Biochemist: Which surface of the target, an ImmA/IrrE family metallo-endopeptidase, does this nanobody cover?

The target sequence is: MYNSLAAVCEDMQSNGISVVECELKSNPSLCMEKGRIVGYDRRKFENEAECCTALIHEDGHFESGAFYKPFSVYQVKQQAENKAWRSAFRKRIPWCELKGEILKGFSVWEIAEHFNVTAQCIWDAYLYYRDVCGVCMQEDT

The starting nanobody is: QVQLVESGGGLVQPGRSLRLSCAASGYISGYFIMAWYRQAPGKQRELVASIALDGRTNYADSVKGRFTISRDNGKNTVYLQMNSLKPEDTAVYYCNVQLSKYWGQGTQVTVSS

Structural biologist: A mostly helical patch with a loop at Gly105 to Ser107. The target offers hydrophobic side chains, including Ile102, Val108, Trp109, Trp123 and Tyr126, alongside the charged Arg130 and Asp131. Numbering runs sequentially along each chain, without an antibody scheme. All the structures and binding effects here are computed, not measured.

Biochemist: Does S29T+L53F improve binding to the target?

Structural biologist: No, it makes predicted binding much worse. In the starting binder, Ser29 in CDR1 grazes target Trp109, and Leu53 in CDR2 rests on target Trp123. Phenylalanine may be too bulky there, but the mutant has no reliable pose, and the two effects can't be separated.

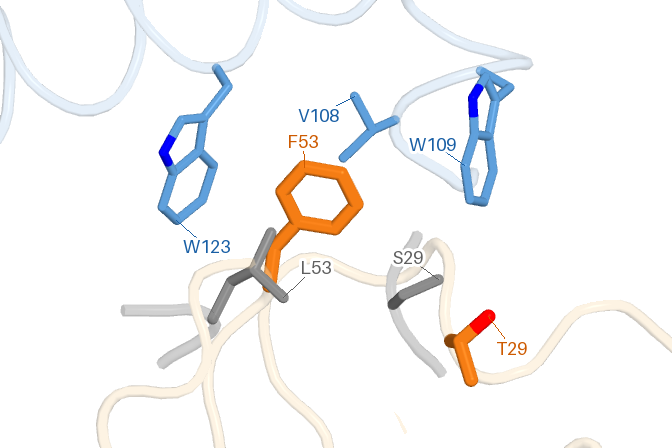
S29T+L53F near target Val108, Trp109 and Trp123, with old side chains gray, new ones orange and target residues blue. Each close-up shows one of several predicted models, with close polar atoms joined by dashes; a bond that most other predictions lack is treated as absent in the text.

Biochemist: Would L53I+G55D disrupt binding?

Structural biologist: No, it is predicted to enhance binding, and this becomes the working design. Binder Ile53 still meets target Trp123, while position 55 makes no lasting contact before or after. Binder Gln98 gains a hydrogen bond to the backbone of target Ile102 but loses its packing against target Gly105. Binder Asp54 leaves target Trp123 and approaches the like-charged target Asp131. The loops may settle better overall, though neither mutation can take sole credit.

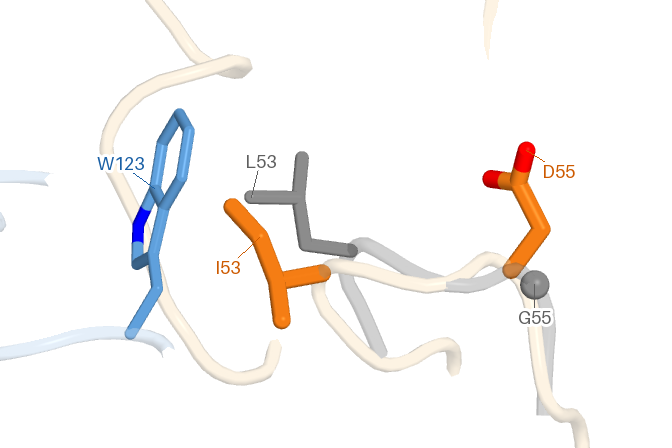
L53I+G55D, shown with target Trp123.

Biochemist: I'm tempted to drop F32M+I53T from the panel. Would that mean missing a better binder?

Structural biologist: No, drop it; predicted binding declines steeply. Binder Phe32, in CDR1, nestles among target Ile102, Val108, Ile111, Ile122 and Tyr126. Methionine replaces its ring with a flexible chain, and threonine offers target Trp123 less hydrophobic surface. Either could explain why no convincing complex emerges.

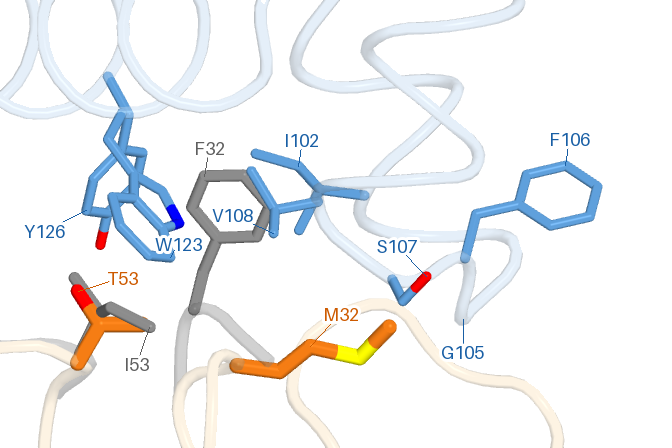
F32M+I53T laid onto the earlier pose, with target Ile102, Val108, Trp123 and Tyr126.

Biochemist: Does the nanobody bind better with R56H?

Structural biologist: No, much worse in the prediction. Binder Arg56, in CDR2, lies against the like-charged target Arg130 but forms a salt bridge with target Asp131. Histidine is shorter and mostly neutral, so it probably loses that bridge, although the mutant's placement is uncertain.

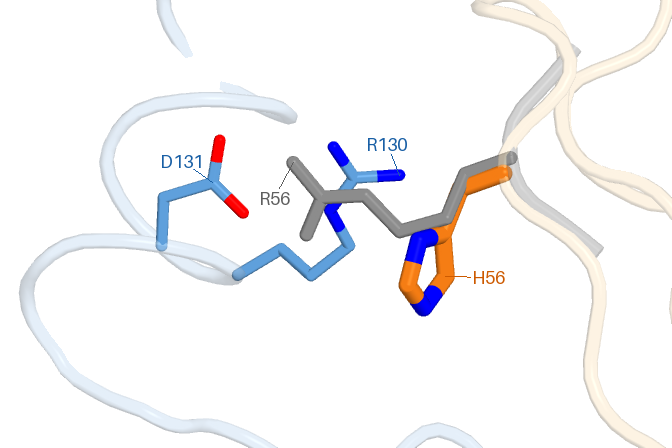
R56H beside target Arg130 and Asp131.

Biochemist: Does I53K improve binding?

Structural biologist: No, computed binding is far weaker, with no trustworthy pose. Isoleucine gives target Trp123 a compact nonpolar partner, and a long, charged lysine is presumably a poor substitute on this part of the ring.

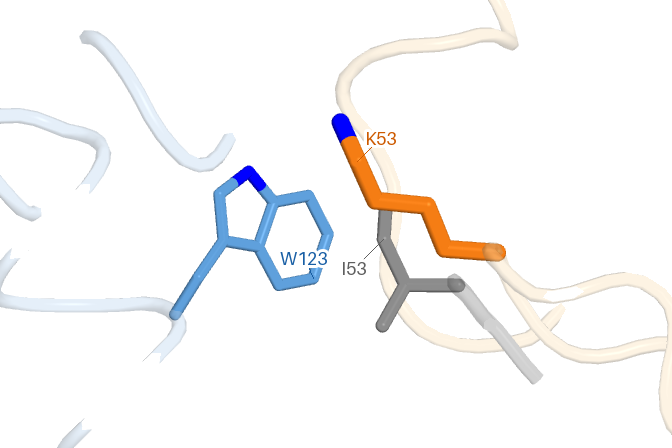
I53K beside target Trp123.

Biochemist: Would Q98N disrupt binding?

Structural biologist: No, it enhances predicted binding and joins the working design. In CDR3, asparagine keeps glutamine's hydrogen bonds to the backbone of target Ile102 and Phe106, and still packs against that isoleucine. Binder Tyr102 now leans on target Lys104, while binder Arg56 stops packing against target Arg130. The same amide on a shorter side chain may let CDR3 sit more snugly.

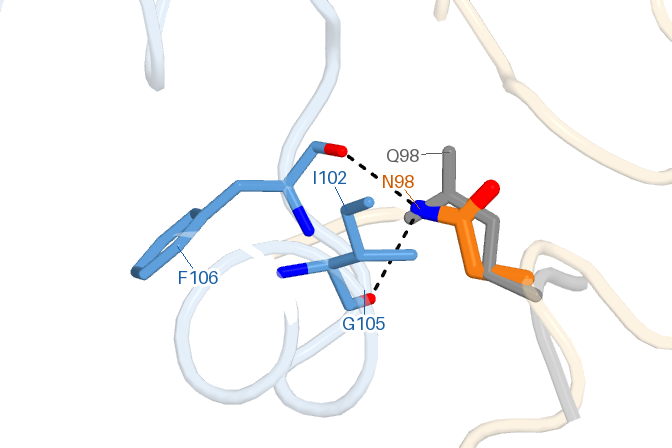
Q98N with target Ile102, Gly105 and Phe106.

Biochemist: Would I miss a better binder by dropping G30K?

Structural biologist: No, drop it; modelled binding falls sharply. Binder Gly30, in CDR1, makes a backbone-to-backbone hydrogen bond with target Val108. Lysine keeps it and adds packing against target Val108 and Trp109, so the contacts don't explain the loss. Perhaps the loop needs a conformation that comes more easily to glycine.

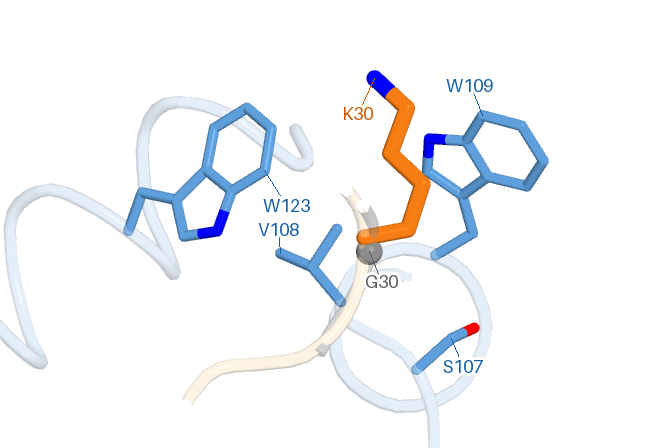
G30K with target Ser107, Val108, Trp109 and Trp123.

Biochemist: Is binding better with I33L+S100D?

Structural biologist: No, it is expected to be much worse. Binder Ile33, in CDR1, only brushes target Tyr126 and Met137, and binder Ser100, in CDR3, skims target Leu103, Lys104 and Gly105. Aspartate might sit badly near backbone carbonyls where the target helix ends, or leucine might shift CDR1. Without a dependable pose, both remain guesses.

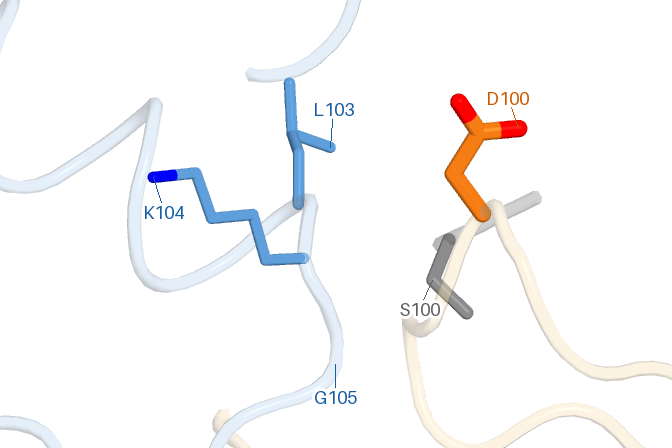
S100D superimposed on the earlier pose, near target Leu103, Lys104 and Gly105.

Biochemist: Does N98S improve binding?

Structural biologist: No, it makes predicted binding far worse and leaves the binding mode unresolved. Serine can form hydrogen bonds, but its short hydroxyl side chain probably can't span the backbone groups of target Ile102 and Phe106 as an amide does.

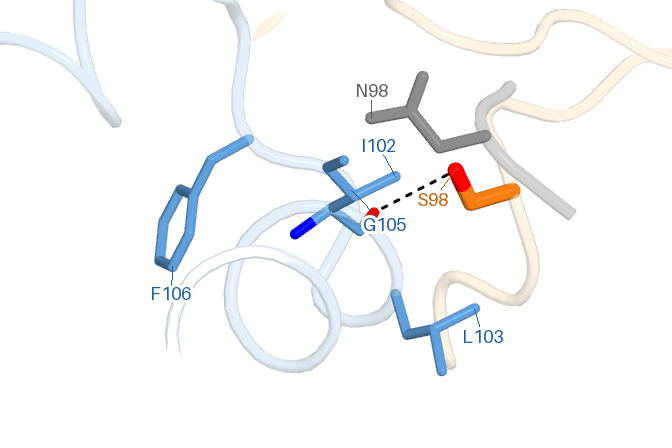
N98S with target Ile102, Leu103, Gly105 and Phe106.

Biochemist: Would F32R+Y102S disrupt binding?

Structural biologist: Yes, severely, according to the prediction, and no clear pose remains. Arginine would bring a charge into the hydrophobic pocket that holds binder Phe32, while serine removes the CDR3 ring lying against target Lys104. Both are plausible costs, but their shares are unknown.

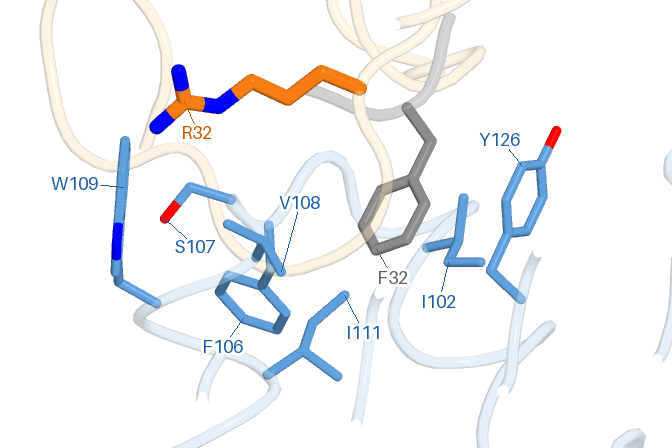
F32R laid onto the earlier pose, among target Ile102, Val108, Ile111 and Tyr126.

Biochemist: I'm tempted to leave out F32L. Would I miss a better binder?

Structural biologist: No, it is predicted to bind about the same, so the working design keeps Phe32. Leucine holds on to target Ile102, Val108 and Tyr126 but no longer reaches target Ile111 or Ile122. New packing may compensate: binder Ile33, Asp54 and Val97 meet target Tyr126, Leu127 and Gly105, respectively. Hydrophobic bulk seems to matter more here than aromaticity.

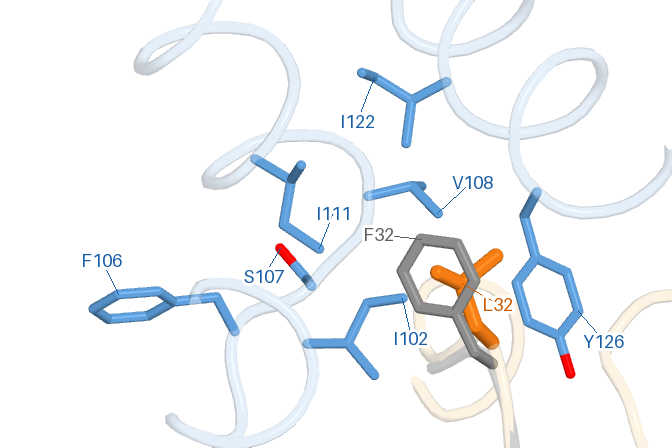
F32L among target Ile102, Val108, Ile111, Ile122 and Tyr126.

Biochemist: Does the nanobody bind better with I53L+N98Q?

Structural biologist: No, computed binding is much worse. These reversions leave G55D as the only change from the start. Both positions keep their target partners, but binder Tyr102 loses target Lys104, and moving binder Asp54 away from target Asp131 evidently doesn't make up for the reversions. Side-chain shape appears to matter even when the partners stay the same.

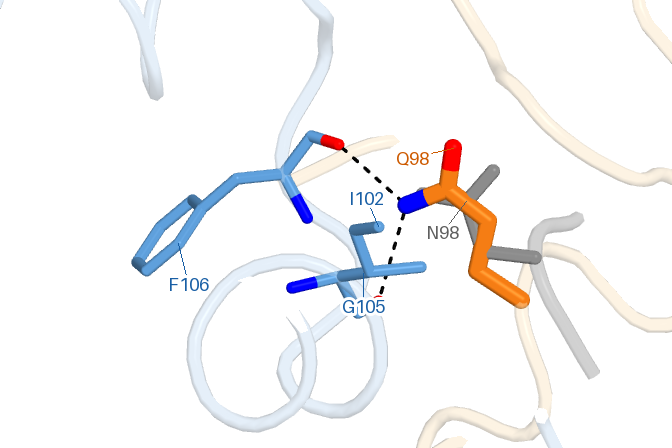
N98Q with target Ile102, Gly105 and Phe106.

Biochemist: Does Y27F+N98K improve binding?

Structural biologist: No, it greatly weakens predicted binding, and the nanobody can't be placed reliably. Binder Tyr27, in CDR1, rests against target Trp109, and phenylalanine removes only its hydroxyl. Lysine at 98 is the more drastic swap, replacing the amide that bonds to the target backbone with a longer, charged group. I suspect the lysine, but this pair can't establish that.

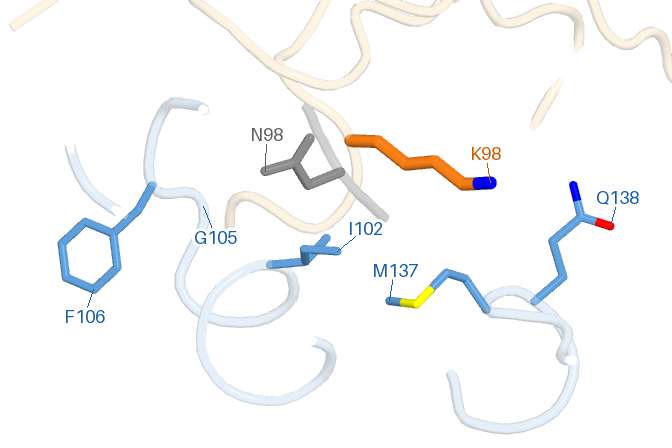
N98K with target Ile102, Gly105, Phe106, Met137 and Gln138.

Biochemist: Would Y31F+I53F disrupt binding?

Structural biologist: Yes, modelled binding is badly disrupted, with no settled pose. Binder Tyr31, in CDR1, lies along target Phe106 and Ser107, and here loses its hydroxyl. Position 53 again presents a bulky ring to target Trp123. Both mutants carrying Phe53 fare poorly, which suggests crowding, but each has a second mutation.

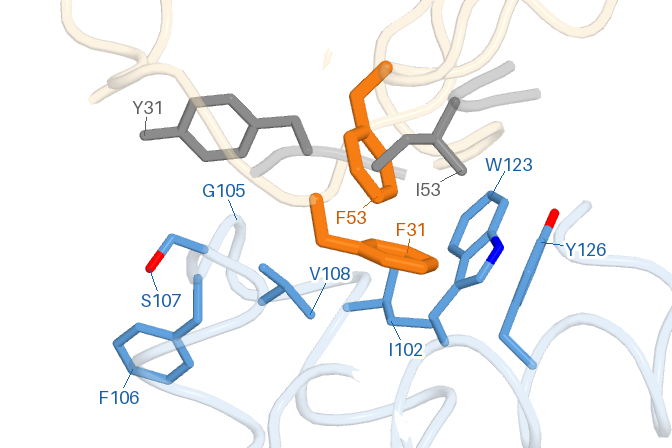
Y31F+I53F with target Phe106, Ser107, Trp123 and Tyr126.

Biochemist: If I drop S29N, do I miss a better binder?

Structural biologist: No, drop it; predicted binding declines. Asparagine keeps serine's glancing contact with target Trp109 and adds another with target Trp123. Binder Arg56 also packs against target Arg130 again, which could be unfavorable, but these small shifts don't clearly explain the decline.

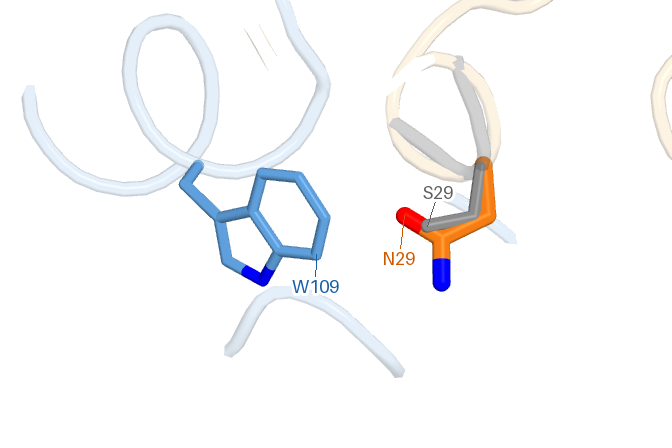
S29N beside target Trp109.

Biochemist: Is the target bound better with Y27G+F32D?

Structural biologist: No, far worse by prediction, and no credible complex forms. Glycine removes the ring that covers target Trp109, and aspartate would put a short, charged side chain into the target's hydrophobic pocket. Lost packing and the cost of burying a charge could both contribute.

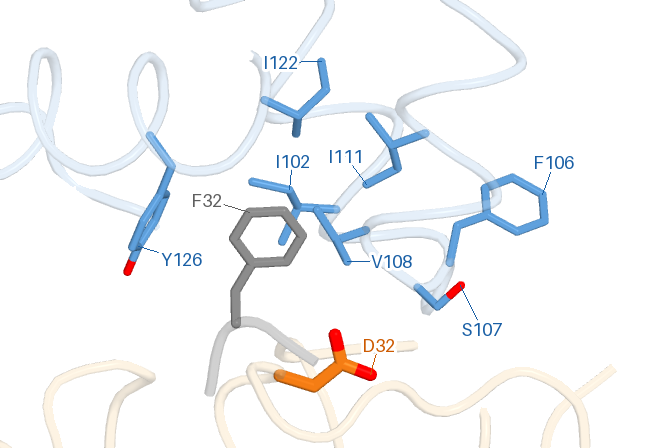
F32D superimposed on the earlier pose, among target Ile102, Val108, Ile111, Ile122 and Tyr126.

Biochemist: Does G30M+Y31N improve binding?

Structural biologist: No, it makes expected binding much worse, and the pose is uncertain. Methionine adds bulk where the binder backbone pairs with target Val108, while asparagine removes the ring lying on target Phe106 and Ser107. Like G30K, this fits a preference for glycine, though Y31N may be responsible too.

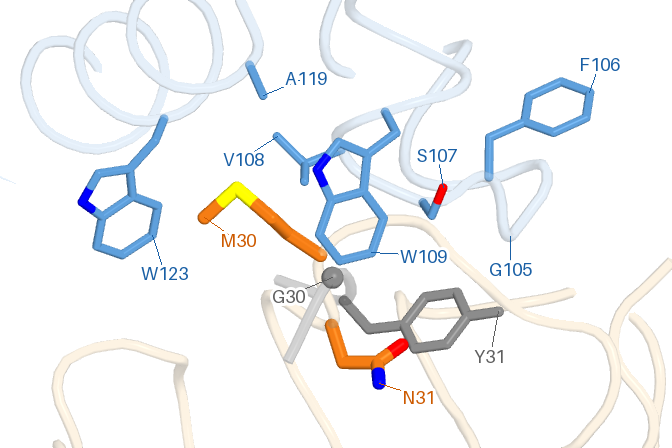
G30M+Y31N laid onto the earlier pose, with target Phe106, Ser107, Val108 and Trp109.

Biochemist: Which design comes out best overall?

Structural biologist: The one carrying L53I+G55D+Q98N. It is predicted to bind far better than the start, and its interface is modelled with confidence.

Its sequence is: QVQLVESGGGLVQPGRSLRLSCAASGYISGYFIMAWYRQAPGKQRELVASIAIDDRTNYADSVKGRFTISRDNGKNTVYLQMNSLKPEDTAVYYCNVNLSKYWGQGTQVTVSS

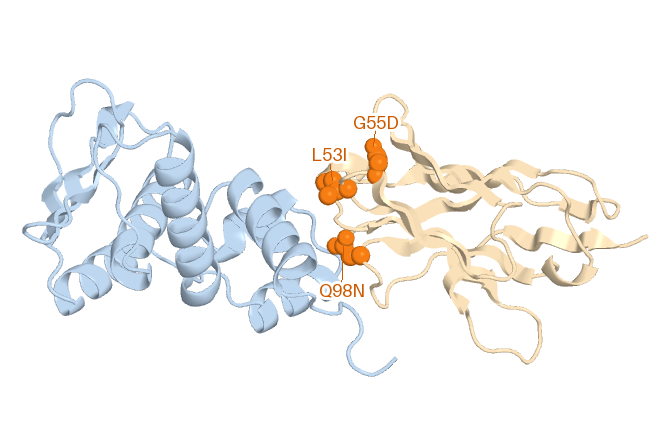
The whole final complex, with the target pale blue, the binder pale orange and the side chains changed by L53I+G55D+Q98N as orange spheres.

Biochemist: So what does this target want from a binder?

Structural biologist: In CDR1, the predictions favor phenylalanine or leucine at binder position 32, filling the pocket around target Ile102, Val108 and Tyr126. They favor keeping binder Gly30, whose backbone pairs with target Val108. Binder Tyr27 and Tyr31 supply aromatic packing nearby, though neither is varied alone.

In CDR2, they favor a compact hydrophobe, isoleucine, at 53 against target Trp123, with binder Asp54 and Arg56 forming salt bridges to target Arg130 and Asp131, respectively. Binder Asp55 comes along with no established benefit of its own. In CDR3, they favor the short amide of Asn98 for bonding to the target backbone, with binder Tyr102 resting on target Lys104.

They argue against lysine at binder positions 30 or 53, histidine at 56, serine at 98 and asparagine at 29. With less certainty, because the evidence comes from paired mutations, they also disfavor a charge at 32 or 98 and a bulky ring at 53.